Side-chain swaps in a nanobody against an NAD(P)-binding domain-containing protein

The target is an NAD(P)-binding domain-containing protein from Mesangiospermae.

Target sequence: MLLFHGNLDQFYKADRGAHNYYLEKGIVDGRPDHILNLIHYEDAASLSVAIMKKKFRGQIYLGCDDHPLSRQEMMDLVNKSGKFSKKFDKFTGTDGPLGKRLSNTRTRQEVGWEPKYPSFARFLESRI

Starting nanobody, numbered sequentially along the chain: EVQLVESGGGLVQAGGSLRLSCVASGITISDSYMAWYRQPPGNERDWVATIFYDYLYYADSVKGRFTVSRDNAKNTLYLQMNSLEPEDTATYYCWDVRNNIWGQGTLVTVSS

Co-folded model of the target and the binder:
């Protein structure tokens, strides 16, 4: 079975995802060091279809890209990229769950799937 | 308390058409990750089609004959089935993949 870790915050594309929500807010009451396990929408879809076609049974696969990162790291990449009209200001929170860094290694090996965008950083570099 | 209810199944002659409906409650279907599966008599469930946001995928056996669509106002997922063959006989299920919720299924019987 395919397991996506979070709510809509996990999925992203250029104009949708946690980074866009944080950009719209500018200042967010959340801890900056919380770990996100992202996946691009295209990669989530291709992974889902790969699992469905192969009829895997009784198995749980994690649906995330290769590179977990903190909220702060994500927004530093956004601000540095120059590809957004707004700049993110800051996180102000100090409480809440830290999250965990998940691995997609078993998913890639057993499903035979590779993300087109192995990291959020690589996604930002690959688009003009 | 997410619930999915399929309907529109029935008996149809080979070459005919049916439209299946999957009415969702407790979720908003427009941003959902949904799939259609079918279970032929005496067999395991087989994947039919997936809709993931803007992405549509179909099993090779149904490409060109089946179409998935949504009606956001009715919170309903559709499976339009054309050029039906006896091999399409199955119980059809919709699946909310994200929440792991299945409908109860609707039986489609295609006679020769």
């Amino acid at each position: 079975m395919l397991l996506f870790h979070g709510n809509l915050d996990q999925f992203y594309k250029a104009d949708r995802g946690a980074h866009n929500y944080y950009l719209e807010k500018g200042i967010v009451d959340g801890r900056p060091d919380h770990i996100l396990n992202l996946i691009h929408y295209e990669d989530a879809a291709s992974l889902s279809v790969a699992i469905m076609k192969k009829k895997f049974r009784g198995q749980i696969y994690l649906g995330c890209d290769d590179h977990p990162l903190s909220r702060q790291e994500m927004m530093d990449l956004v601000n540095k990229s120059g590809k957004f009209s707004k700049k993110f200001d800051k996180f102000t929170g100090t409480d809440g769950p830290l999250g965990k860094r998940l691995s997609n290694t078993r998913t890639r090996q057993e499903v035979g799937w590779e993300p087109k965008y192995p990291s959020f950083a690589r996604f930002l570099e690959s688009r003009i | 308390e997410v619930q999915l209810v399929e309907s529109g199944g029935g008996l149809v002659q080979a070459g005919g058409s049916l439209r299946l409906s999957c009415v969702a409650s407790g979720i908003t279907i427009s941003d959902s990750y949904m799939a259609w599966y079918r279970q032929p008599p005496g067999n395991e469930r087989d994947w039919v089609a997936t809709i993931f946001y803007d992405y549509l995928y179909y099993a090779d056996s149904v490409k060109g004959r089946f179409t998935v669509s949504r009606d956001n106002a009715k919170n309903t997922l559709y499976l339009q089935m054309n050029s039906l063959e006896p091999e399409d006989t199955a119980t059809y299920y919709c699946w909310d993949v994200r929440n792991n919720i299945w409908g109860q299924g609707t039986l489609v019987t295609v006679s020769s």

All structures here are computed, and the effect of each swap is inferred from those predictions rather than measured.

Trial 1 makes two CDR1 swaps, S32A and Y33M. In this variant, predicted recognition of the target is better. Binder Y33 lies against target F4, S48 and M52 and hydrogen bonds to S48. Methionine gives up that bond and trades M52 for target A44, perhaps because a flexible chain fits the helix more easily than a ring. Binder position 32 has no consistent contact before or after, but the two effects cannot be separated. Both swaps carry forward into the incumbent, the best design so far.

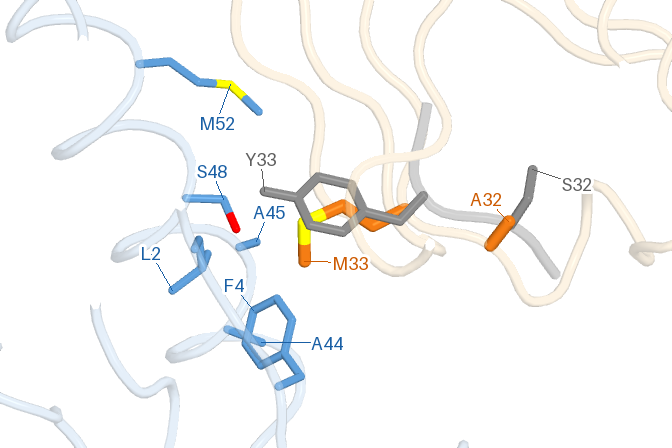
S32A and Y33M near target F4, A44, S48 and M52, with old side chains gray, new ones orange and target residues blue. These views use one predicted model apiece and draw its polar contacts as dashes; the text follows the consensus of the predictions, so the two can differ.

Trial 2 tests R98D in CDR3. Predicted binding moves downward relative to the incumbent. Binder R98 hydrogen bonds to the backbone of target G6 and N7 and rests against L8 and F11, whereas aspartate only grazes target F4. The short, acidic side chain probably cannot reach this loop and suits its nonpolar residues poorly. R98 stays.

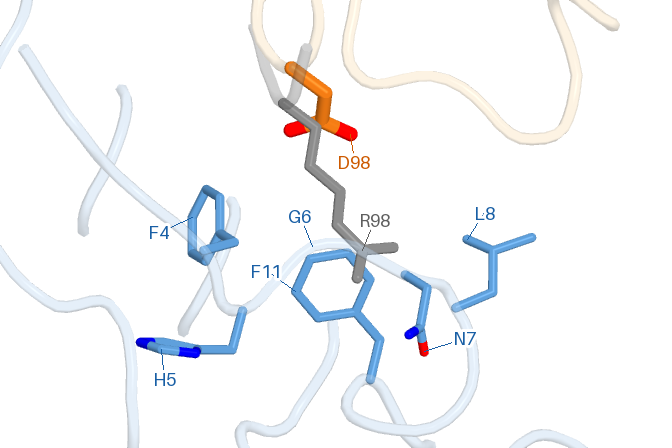
R98D beside target F4, G6, N7, L8 and F11.

Trial 3 tests F52P in CDR2. This form of the binder is predicted to grip the target far less tightly. Binder F52 sits against target F11, Y41 and A45, a largely hydrophobic patch joining a loop and a helix. Proline removes the aromatic ring and constrains the backbone, either of which could matter, but the variant cannot be placed reliably on the target, so its contacts are unknown. The swap is dropped.

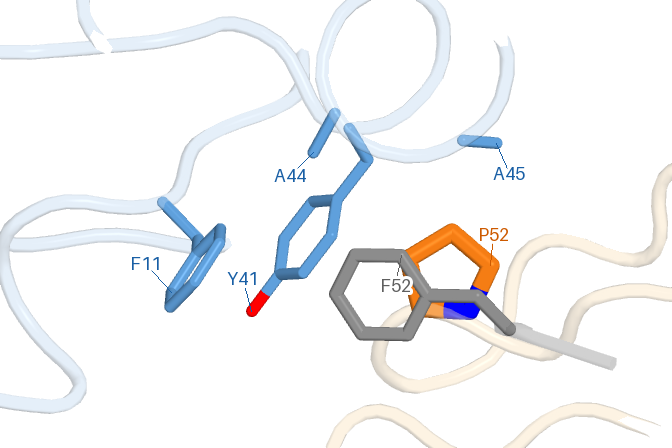
F52P with target F11, Y41, A44 and A45.

Trial 4 tests F52H. Modelled engagement of the target wanes sharply, and again no trustworthy bound arrangement emerges. Histidine keeps a ring but is smaller and more polar than phenylalanine, which suggests that the patch around target F11 and Y41 needs hydrophobic bulk as well as a flat shape. The incumbent keeps F52.

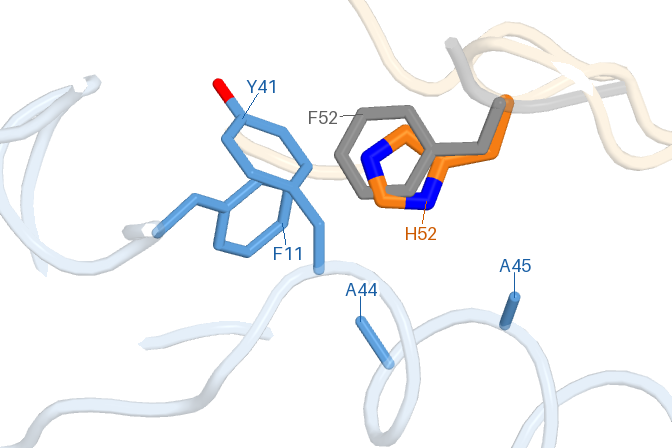
F52H among target F11, Y41, A44 and A45.

Trial 5 tests D54E in CDR2. Placed in the incumbent, it shifts predicted binding favorably. Binder D54 has no consistent partner, while E54 forms a salt bridge with target K13. The charge is unchanged, so the extra methylene probably helps by bringing the carboxylate within reach of the target. E54 carries forward.

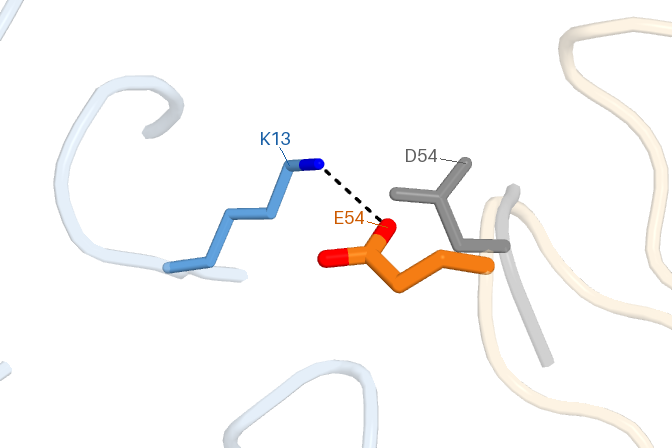
D54E and target K13.

Trial 6 tests Y55L, also in CDR2. The variant gives a large gain in predicted affinity. Both side chains lie against target Y41 and E42, and the contact changes appear elsewhere. Binder Y53 picks up target F11 and K13 while losing its packing against R16, and binder M33 reaches target A45. Binder E54 loses its salt bridge, and binder Y57 leaves target S46. The smaller, branched leucine may let its neighbors settle into a better fit that outweighs those losses. L55 joins the incumbent.

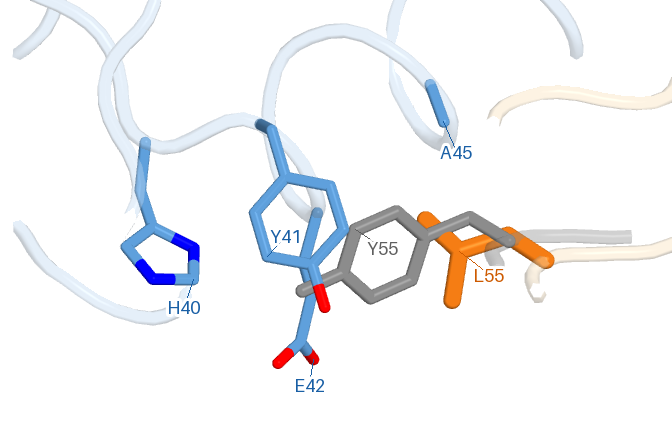
Y55L against target H40, Y41, E42 and A45.

Trial 7 combines F52Y and L55Y. In this variant, predicted recognition is far poorer. Each swapped residue keeps its partners, but binder Y53 loses target F11 and K13, and binder E54 loses the hydrogen bond it makes to target Y41 in the incumbent. L55Y reverses the previous gain and could explain the decline alone, so the effect of the added hydroxyl at binder position 52 remains open. Neither swap is kept.

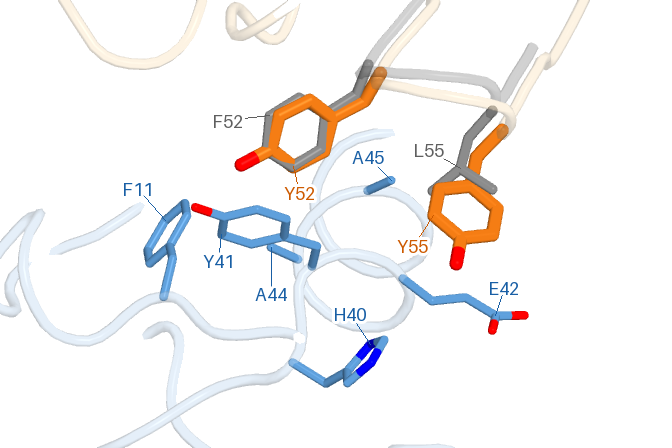
F52Y and L55Y with target F11, Y41, E42 and A45.

Trial 8 tests Y57F in CDR2. Relative to the incumbent, computed binding moves neither up nor down to any clear degree. Either ring covers target A45 and V49, suggesting that the hydroxyl is dispensable on this nonpolar stretch of helix. The salt bridge from binder E54 to target K13 returns without evident benefit. Y57 stays.

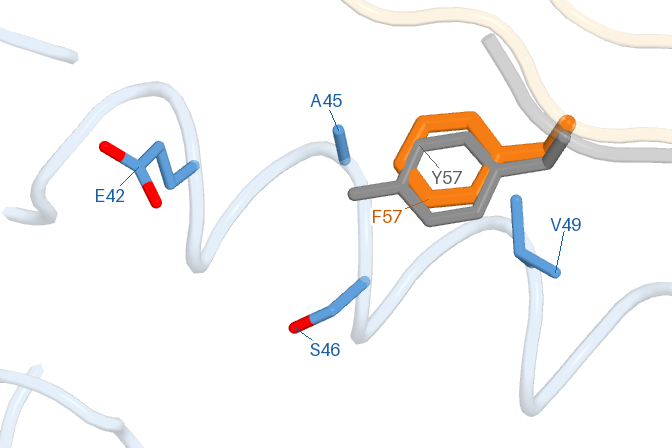
Y57F over target E42, A45, S46 and V49.

Trial 9 pairs L55Y with Y57P. This form is expected to grip the target much less tightly. Binder position 55 shifts from target Y41 and E42 to A45 and S46, while the proline loses target A45 and only brushes V49. Among other rearrangements, binder Y53 trades target F11 for packing against R16, and binder T50 loses target V49. Proline may remove useful surface and distort CDR2, but tyrosine at 55 is already unfavorable, so proline's share is uncertain. Both are dropped.

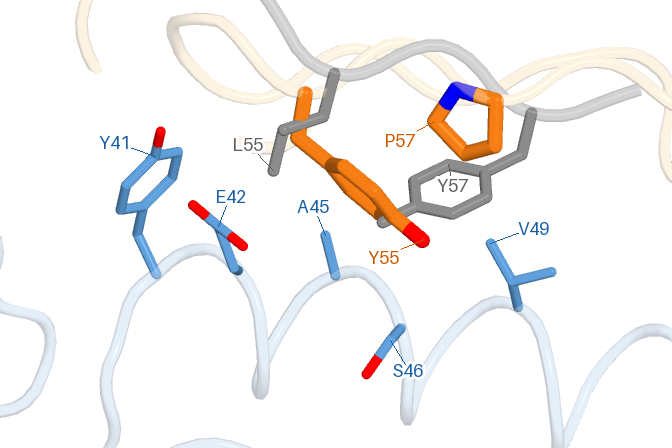
L55Y and Y57P along target Y41, E42, A45, S46 and V49.

Trial 10 combines Y53N and Y57I in CDR2. Predicted engagement of the target falls steeply. In the incumbent, Y53 contacts target F11, K13 and Y41 and hydrogen bonds to R16, while binder Y57 covers target A45 and V49. The variant's placement is too uncertain to assign new contacts. Losing both broad aromatic faces is a plausible cause, though neither swap is isolated. The incumbent stands.

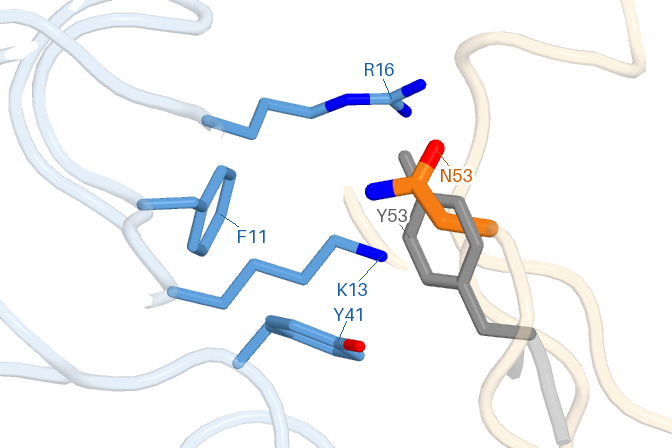
Y53N near target F11, K13, R16 and Y41.

Trial 11 pairs M33I with L55N. Together they shift modelled binding very unfavorably. Binder M33 lies along target A44, A45 and S48, whereas isoleucine meets only target F4. Asparagine at 55 keeps target E42 but loses Y41, and binder Y53 comes away from target F11 and K13. Isoleucine may lack methionine's reach, and a polar amide may be a poor substitute for leucine beside an aromatic ring. Either could be responsible, and neither is kept.

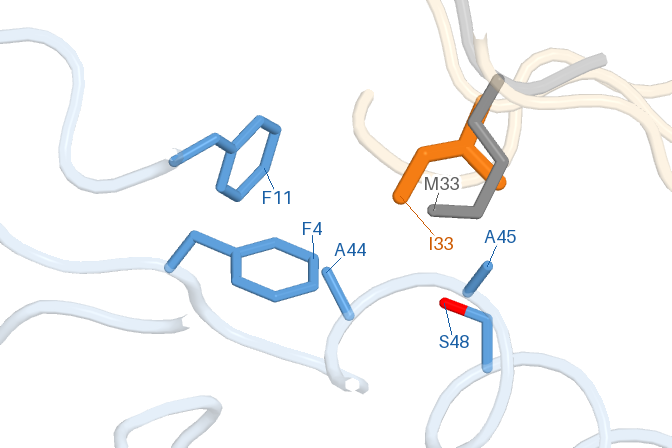
M33I with target F4, F11, A44, A45 and S48.

Trial 12 tests R98W. Predicted affinity is roughly at parity with the incumbent. Binder R98 by now only skims target N7, L8, Q10 and F11. Tryptophan spreads across target F4, H5, L8, D9, F11 and A44 and hydrogen bonds to S48. Meanwhile binder M33 loses target A44, and binder F52 loses target A45. These losses may offset the new surface, though the contacts do not fully explain the tie. R98 stays.

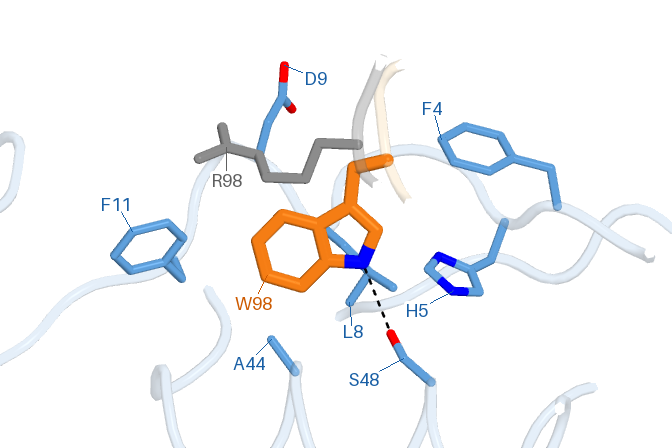
R98W among target F4, H5, L8, D9, F11, A44 and S48.

Trial 13 tests L55F. In this variant, computed recognition of the target is far poorer. Phenylalanine keeps target Y41 and E42 and adds H40, but binder Y53 loses target F11, binder M33 trades target A45 for F4, and binder E54 exchanges its hydrogen bond to target Y41 for the K13 salt bridge. Tyrosine is also unfavorable here, so the likely problem is the bulk of an aromatic ring displacing its neighbors. L55 stays.

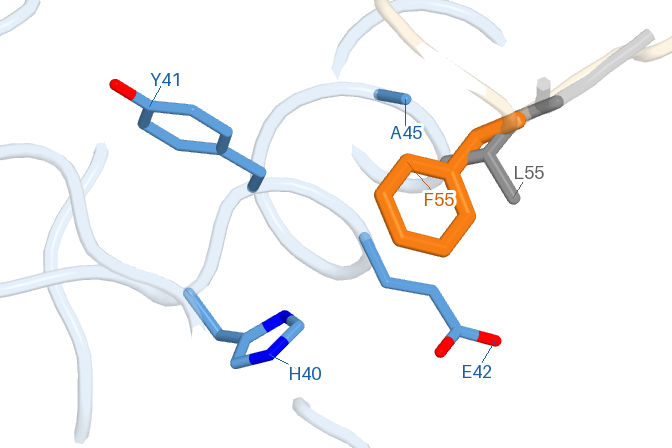
L55F against target H40, Y41, E42 and A45.

Trial 14 tests T50V in CDR2. Per the model, binding stays about level with the incumbent. Valine replaces threonine's hydroxyl with a methyl, keeping target V49 and adding M52. Binder M33 trades target S48 for F4, and binder Y53 loses target F11. The similar size of the two side chains may explain why either is tolerated. T50 is retained.

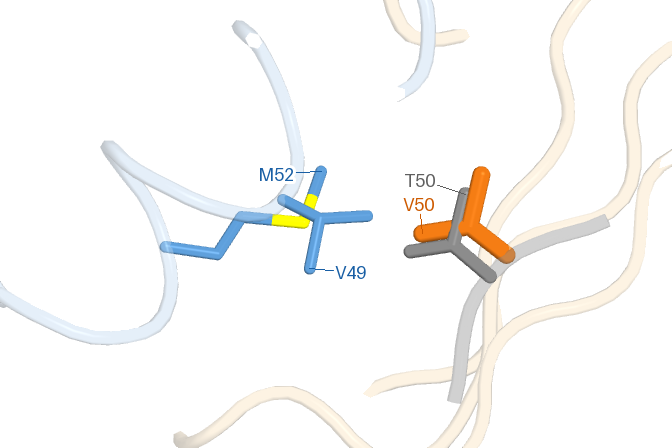
T50V beside target V49 and M52.

Trial 15 combines Y53R and E54S. This form of the binder is predicted to hold the target far less tightly. The arginine still meets target Y41 but loses F11 and K13, and it puts a positive charge close to target R16, where tyrosine makes a hydrogen bond. Serine scarcely reaches target Y41 and loses glutamate's hydrogen bond to it. Charge repulsion and shortened reach may both contribute, in unknown shares. Both swaps are dropped.

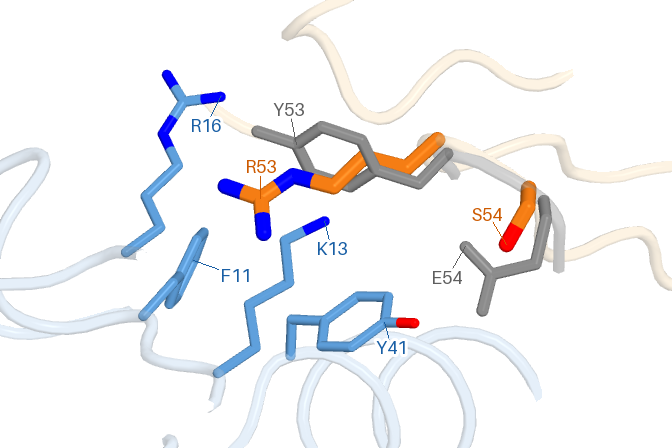
Y53R and E54S with target F11, K13, R16 and Y41.

Trial 16 tests R98Y. Modelled engagement of the target persists essentially unchanged. Tyrosine replaces arginine's glancing contacts with packing against target F4 and F11, while binder M33 loses target A44. As with tryptophan, added aromatic contact here seems to bring no net advantage. The incumbent keeps R98.

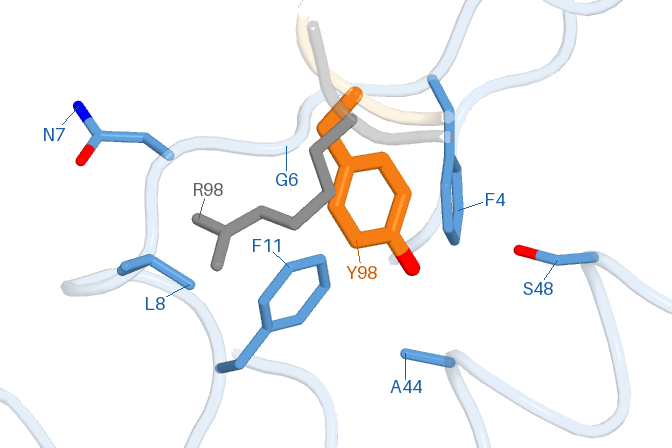
R98Y near target F4, N7, L8, F11 and A44.

The best design overall is the incumbent from trial 6, carrying S32A, Y33M, D54E and Y55L. Its predicted binding is far better than that of the starting nanobody, and its interface is modelled with confidence.

Final sequence: EVQLVESGGGLVQAGGSLRLSCVASGITISDAMMAWYRQPPGNERDWVATIFYELLYYADSVKGRFTVSRDNAKNTLYLQMNSLEPEDTATYYCWDVRNNIWGQGTLVTVSS

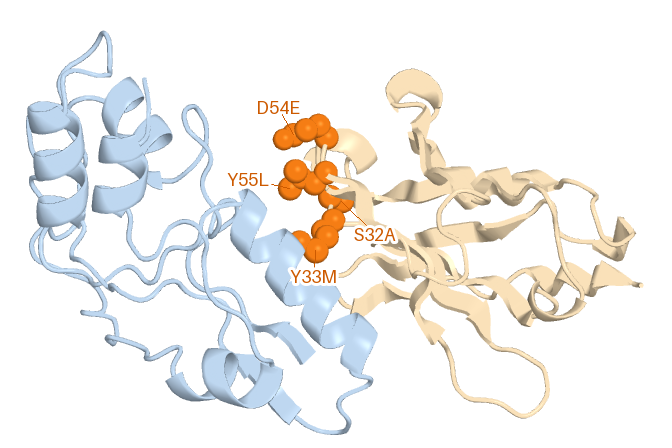
The final complex, with the target pale blue, the binder pale orange and the side chains changed by S32A, Y33M, D54E and Y55L as orange spheres.

The predictions favor a binder whose CDR2 covers the target helix around Y41, A45 and V49, together with the loop at F11. At binder position 52 they favor phenylalanine over histidine or proline. At 55 they strongly favor leucine over either aromatic tried, and at 54 glutamate over the shorter aspartate. Tyrosine at 53 links the target's loop and helix, although its replacements appear only in paired swaps. At 57, tyrosine and phenylalanine serve about equally.

Around this core, the favored binder has a flexible methionine at 33, introduced with alanine at 32, and accepts threonine or valine at 50. Position 98 tolerates large side chains, whether arginine, tryptophan or tyrosine. Binder W47, W95 and V97 surround target M52, while binder D31 and D46 form salt bridges with target R16 and K55 respectively, though no swap tests these contacts.

The predictions argue against an aromatic ring at binder position 55, loss of the hydrophobic ring at 52, aspartate at 98 and, less certainly, a positive charge beside target R16. They favor side chains that fit alongside their neighbors, since extra contacts or a recovered salt bridge do not by themselves ensure better predicted binding.